Designing a nanobody against a motility quorum-sensing regulator

The target is the motility quorum-sensing regulator from Thermodesulfovibrio.

Target sequence: MATRKKPAPKKKPHYDLCKFKNLFSNPGKRCITNTAFKGAGELGYMDEDEITDVIEKLSNKNFYKSMPSDRFPELWQDVYIFKDDENDIEIYIKIQIFENKAILVQFKEYKKEEI

Starting nanobody, numbered sequentially along the chain: QVQLVESGGGLVQAGGSLRLSCAASGSISGFEQMGWYRQAPGKQRELVAAIMAGGIIRYADSVKGRFTLSRDNAKNTVYLQMNSLKPEDTAVYYCNVLDGGDYWGQGTQVTVSS

Predicted structure:
Amino acid sequence: MATRKKPAPKKKPHYDLCKFKNLFSNPGKRCITNTAFKGAGELGYMDEDEITDVIEKLSNKNFYKSMPSDRFPELWQDVYIFKDDENDIEIYIKIQIFENKAILVQFKEYKKEEI
Amino acid sequence: QVQLVESGGGLVQAGGSLRLSCAASGSISGFEQMGWYRQAPGKQRELVAAIMAGGIIRYADSVKGRFTLSRDNAKNTVYLQMNSLKPEDTAVYYCNVLDGGDYWGQGTQVTVSS
Repeated sequence: MATRKKPAPKKKPHYDLCKFKNLFSNPGKRCITNTAFKGAGELGYMDEDEITDVIEKLSNKNFYKSMPSDRFPELWQDVYIFKDDENDIEIYIKIQIFENKAILVQFKEYKKEEI
Repeated sequence: QVQLVESGGGLVQAGGSLRLSCAASGSISGFEQMGWYRQAPGKQRELVAAIMAGGIIRYADSVKGRFTLSRDNAKNTVYLQMNSLKPEDTAVYYCNVLDGGDYWGQGTQVTVSS
């Protein structure tokens, strides 16, 4: 049986990062999923203000990939890797914009296999 | 922890209707996804209908126009209205919530006789 094929990841953002950051700065226009809150808590980011501080530091240099959702292949999600030099960790940040809301989907440690 | 209670399955004649309910026992604000999957014997579990964070609703192509997903936020309950049922809709239907973890109901049997 043919299975639904997901589009390949791409190397450019699907969403405008500046628009995302602007929406995310407004509590009424942001949505942080419980998955993202759980990941942030595991990294020691204990509230929305601490998460927002990281989001505000994102730039296009942090862009990693854009990928379709596993369960909703028509939905693009942008991934950023933010390096927190003070704590020597890299943070995997997955975002989307829908109906003028900034949605933080994942916020978790990015783990490499080397070193 | 989120616990899910499904109801509304059963035996129905082709062309009939059923309404499935999935009540969540905990708060599920901030969910990534809520919805319904189904699995027929010998087949893989497949998406039927789901709502994603931000309000996107998706239906499987095989059920578009026949099934309607809805939600009652006050009751933490999602519904699947299934109309114009076909024998091919026979399956176990599972409620699923992705909300900091991946939660599944125990499933409810839907049997559509010809």

All structures and binding effects here are computed rather than measured, and they could be mistaken.

Q: What is the swap L98E, in the binder's CDR3, likely to do to binding?

A: Likely diminish it. Binder L98 only grazes target R71. A glutamate could in principle pair with that positive side chain, but the variant cannot be placed on the target with confidence, so there are no reliable contacts to explain the loss. The starting sequence remains the working design.

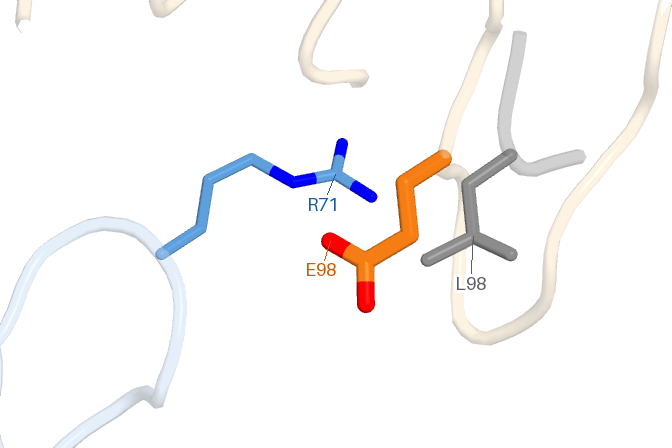
Binder swap L98E beside target R71, with the old side chain in gray, the new one in orange and the target in blue. Dashes in these pictures mark polar contacts in a single prediction; a bond that most other predictions lack is treated as absent in the text.

Q: Would the D99E variant, changed one residue further along CDR3, be expected to bind less well than the working design?

A: Yes, the prediction is that it binds less well. Binder D99 lies lightly against N34 and T35, on a target helix. Glutamate keeps the charge and adds a methylene group, and with it the binding arrangement becomes uncertain. Charge alone seems insufficient here, and length may matter. D99 stays.

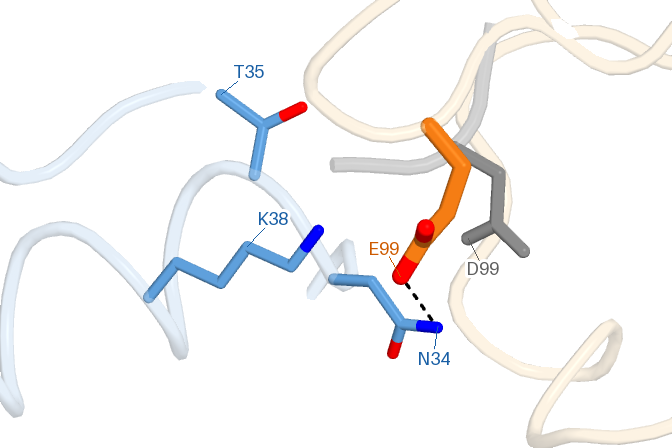
Binder swap D99E with target N34, T35 and K38.

Q: Does the Q33M/L98E variant, changed in CDR1 and CDR3, hold on to the target more tightly?

A: Seemingly yes, by prediction. Binder M33 rests against R71 and F72 in a target loop, as Q33 did, but offers a flexible, nonpolar side chain that plausibly suits the aromatic ring better. Binder E98 now forms a salt bridge with R71, which leucine hardly reached. Since L98E alone fared worse, its effect seems to depend on the residue at binder position 33. Q33M is not tried alone, so the gain belongs to the pair, and both swaps enter the working design.

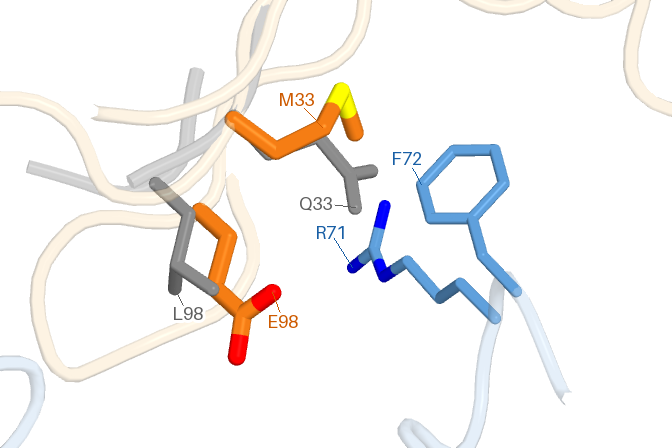
Binder swaps Q33M/L98E with target R71 and F72.

Q: Up, down or flat: where does predicted binding go after S27N in CDR1?

A: Up. Binder S27 makes only marginal contact with target N34, whereas N27 forms a hydrogen bond to it that involves the backbone. Elsewhere, binder I56 settles against target L75. The added bond may help secure CDR1 against the helix, where binder G30 already bonds to N34 backbone to backbone in the starting design. S27N is carried forward.

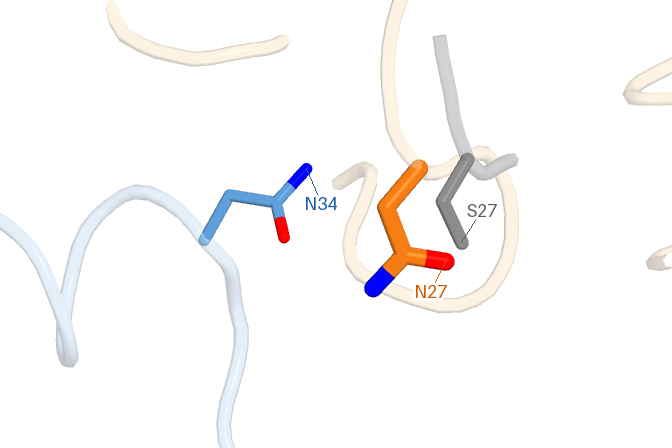
Binder swap S27N with target N34.

Q: How is F31R/M33F, a pair of swaps in CDR1, predicted to alter the interaction with the target?

A: The modelled interaction is greatly diminished. In the working design, binder F31 just brushes target N34, and M33 now only skims R71. The variant has no dependable placement on the target. Trading an aromatic ring for a charge at 31 could unsettle the loop, and a rigid ring at 33 could crowd the interface, but the two effects cannot be separated. Neither swap is kept.

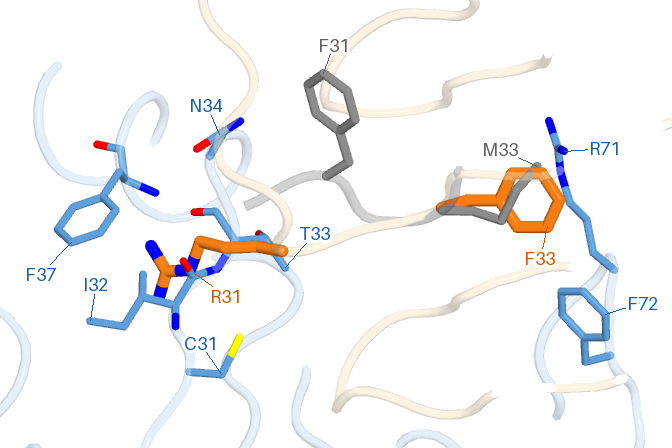
Binder swaps F31R/M33F, laid onto the earlier design's pose, with target C31, I32, T33, N34, F37, R71 and F72.

Q: Is the I56E variant, changed in CDR2, predicted to bind more tightly than the working design?

A: Yes, it is computed to bind more tightly. Binder I56 sits against target L75 and F98. Glutamate keeps the contact with F98, on a target strand, but gives up L75, and binder M52 loses L75 as well. These contacts do not explain the gain. Perhaps the position is exposed enough for the carboxylate to stay in water while the carbons beneath it meet the ring. I56E joins the working design.

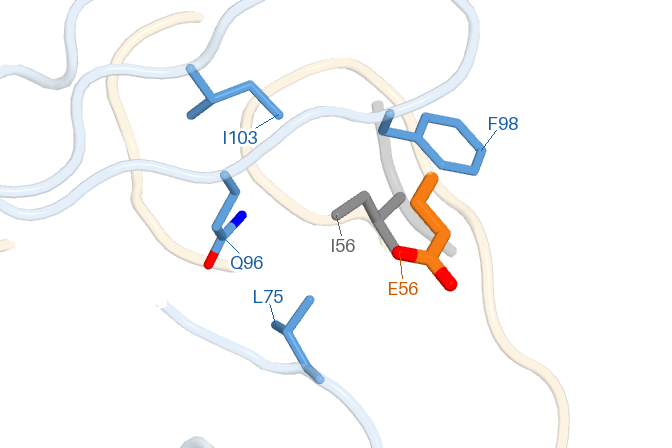
Binder swap I56E with target L75, Q96, F98 and I103.

Q: What is G55T/G100V, replacing a glycine in CDR2 and another in CDR3, likely to do to binding?

A: Likely diminish it a great deal. Binder G55 is at the fringe of target F98, and G100 makes a backbone hydrogen bond to target T35. After the swaps, the model cannot settle on a bound arrangement. Threonine and valine both branch close to the backbone, so they need more room than glycine and allow fewer turn shapes. Either could be responsible, and both glycines stay.

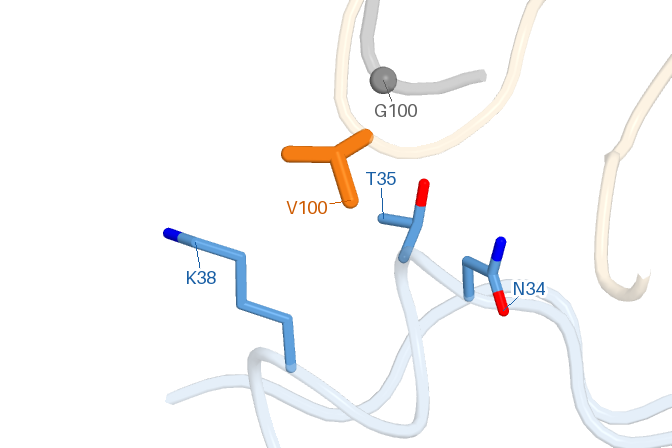
Binder swap G100V with target N34, T35 and K38.

Q: Would the D99L variant be expected to bind less well than the working design?

A: Yes, far less well in the prediction. By this stage binder D99 forms a hydrogen bond to target N34. Leucine has a similar branched shape, but its side chain cannot make that bond, and the variant finds no trustworthy position on the target. Together with D99E, this suggests that the site needs a side chain that is both short and polar. The swap is dropped.

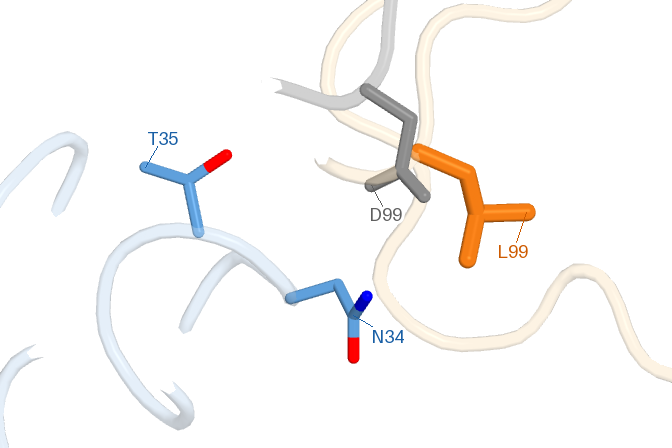
Binder swap D99L with target N34 and T35.

Q: Does the S29T variant, changed in CDR1, hold on to the target more tightly?

A: Seemingly not; its predicted grip stays similar. Serine and threonine at binder position 29 both come only just within reach of target C31. The added methyl group apparently has little to gain or disturb at this edge of the interface. The working design keeps S29.

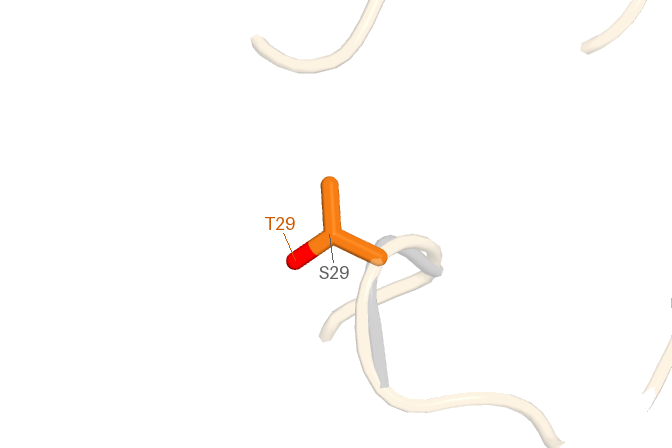
Binder swap S29T, with no target residue close enough to be drawn.

Q: Up, down or flat: where does predicted binding go after M52L/E56I in CDR2?

A: About flat. Binder L52 leans on target F72 as methionine did, while the restored I56 touches L75 as well as F98. The extra nonpolar contact brings no net benefit. Since isoleucine earlier fared worse than glutamate at 56, the two swaps may be offsetting each other. The working design is unchanged.

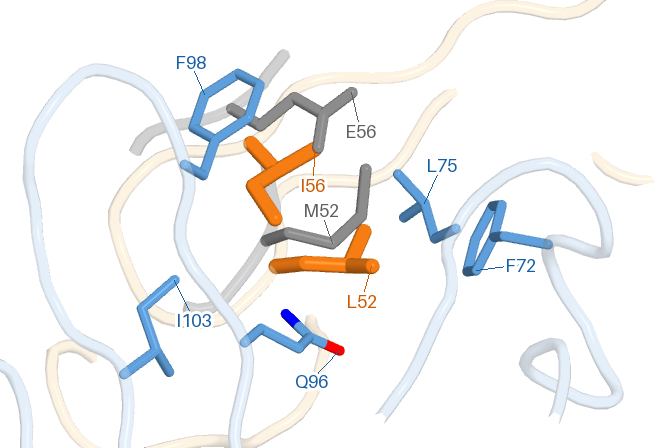
Binder swaps M52L/E56I with target F72, L75, Q96, F98 and I103.

Q: How is G55R, in CDR2, predicted to alter the interaction with the target?

A: The computed interaction is diminished. Binder G55 scarcely meets target F98, while arginine brings a positive charge close to target K101, which is also positive. Repulsion is a reasonable inference, though losing glycine's flexibility may contribute too. G55 stays.

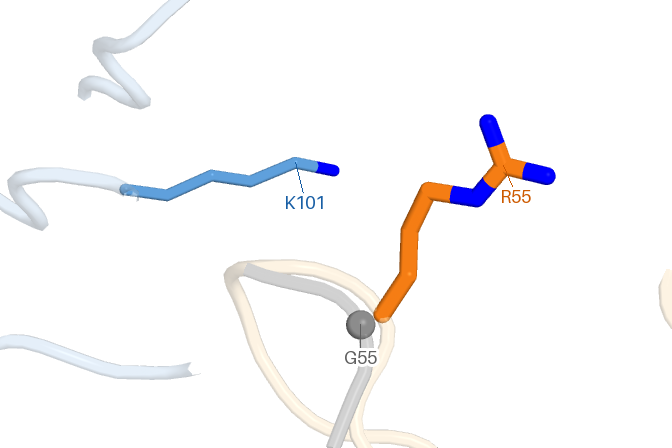
Binder swap G55R with target K101.

Q: Is the M52F/E56I variant predicted to bind more tightly than the working design?

A: No; predicted binding is weaker. Binder F52 lies against target F72, as M52 did, and I56 contacts F98 without reaching L75. The return to I56 may account for some or all of the loss. However, M52L/E56I held level and differs only at 52, so leucine appears to suit this spot better than the bulkier phenylalanine. Neither swap is adopted.

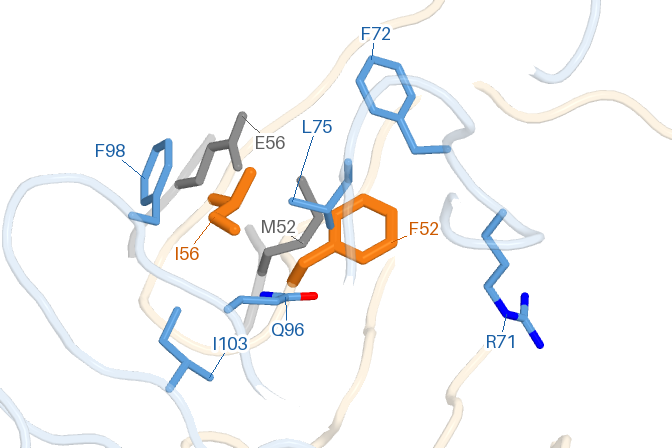
Binder swaps M52F/E56I with target R71, F72, L75, Q96, F98 and I103.

Q: What is M52L on its own likely to do to binding?

A: Likely enhance it. Methionine and leucine at binder position 52 both nestle against target F72, so the gain does not come from a new partner. Leucine is compact and less flexible, and may fit the ring at a smaller cost in lost motion. The result also supports the idea that E56I cancelled this benefit when the two came together. M52L enters the working design, with E56 retained.

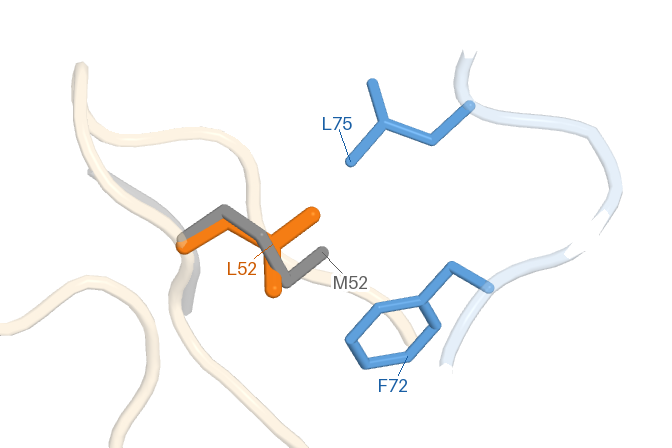
Binder swap M52L with target F72 and L75.

Q: Would the D99K variant be expected to bind less well than the working design?

A: Yes, it is modelled as binding much less well. Binder K99 still touches target N34 but lacks aspartate's hydrogen bond. Other binder residues lose hydrogen bonds too: N27 with target N34, N96 with R71, and G100 with T35. Binder E32 gains one to the backbone of T35, evidently too little to compensate. As with glutamate and leucine, the likely problem is the loss of a short polar side chain that fits the surrounding network. D99 stays.

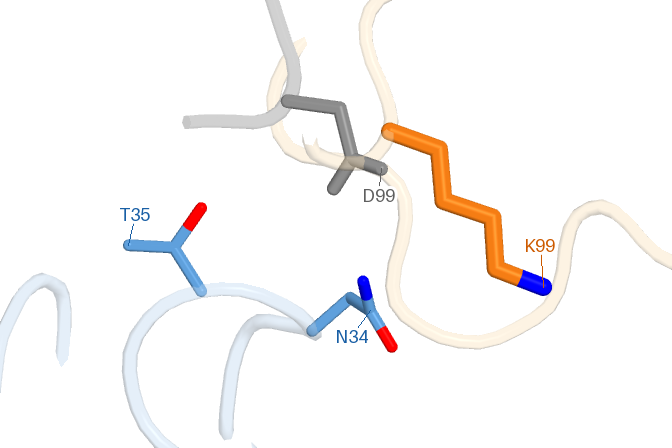
Binder swap D99K with target N34 and T35.

Q: Does the E98Y variant hold on to the target more tightly?

A: Seemingly not; its predicted grip loosens. Binder Y98 lies against target R71, but the salt bridge is gone. The contacts along the helix also shift. Binder E32 loses its contact with target T33 and its hydrogen bond to T35, meeting V105 instead, and binder D99 moves its hydrogen bond from N34 to T35. An aromatic ring can interact well with arginine, but here it seems an incomplete substitute for the charge. E98 is kept.

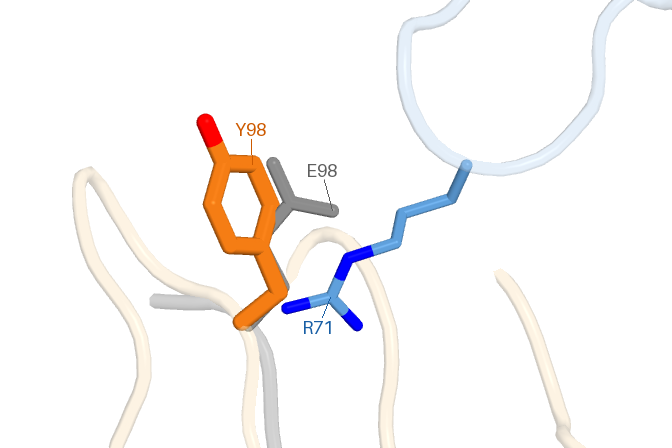
Binder swap E98Y with target R71.

Q: Up, down or flat: where does predicted binding go after E98L, which restores the starting residue?

A: Sharply down. The salt bridge between binder E98 and target R71 gives way to a glancing contact from leucine, and the added contact between binder D99 and target N34 does not make up for it. This trial isolates position 98: the glutamate that hurt the starting design is strongly favored in this setting. A plausible reading is that the salt bridge pays off only when the rest of the binder positions it well. E98 stays.

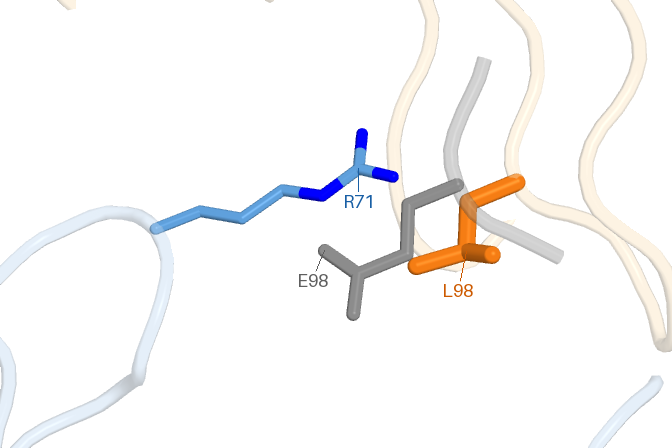
Binder swap E98L with target R71.

The best design overall carries S27N/Q33M/M52L/I56E/L98E. It is predicted to bind far better than the start, and its interface is modelled with confidence.

Final sequence: QVQLVESGGGLVQAGGSLRLSCAASGNISGFEMMGWYRQAPGKQRELVAAILAGGEIRYADSVKGRFTLSRDNAKNTVYLQMNSLKPEDTAVYYCNVEDGGDYWGQGTQVTVSS

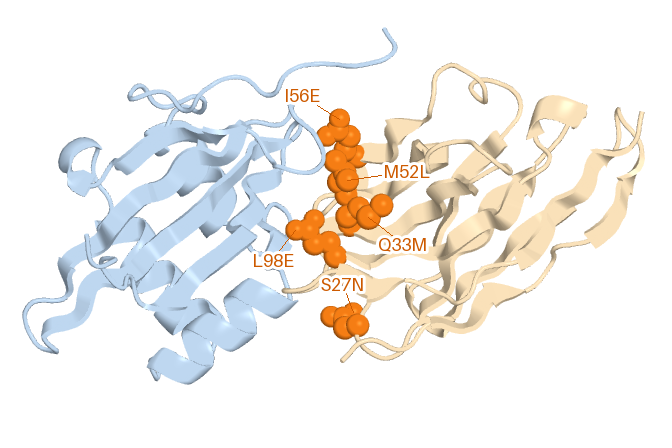
The whole final complex, with the target in pale blue, the binder in pale orange and the side chains that differ from the start as orange spheres.

Q: What do the predictions say this target wants from a binder?

A: They favor acidic and polar partners around target R71. Binder E98 and D102 form salt bridges with it, and Y37 and N96 add hydrogen bonds, with E98 favored only in designs that also carry M33. Next door, target F72 is covered by binder M33, L52 and R58, and leucine is the best of the residues tried at 52.

Along the target helix, the predictions favor well-placed hydrogen bonds: binder N27, G30 and D99 with N34, and E32 and G100 with T35. Position 99 prefers its short aspartate to every replacement tried. Beside target F98, glutamate is favored over isoleucine at binder position 56, for reasons the contacts leave open.

The predictions argue against lengthening D99 or making it nonpolar, removing the charge at 98 once the salt bridge has formed, and placing a positive side chain at 55 near target K101. They also disfavor F31R/M33F and G55T/G100V, although only as pairs.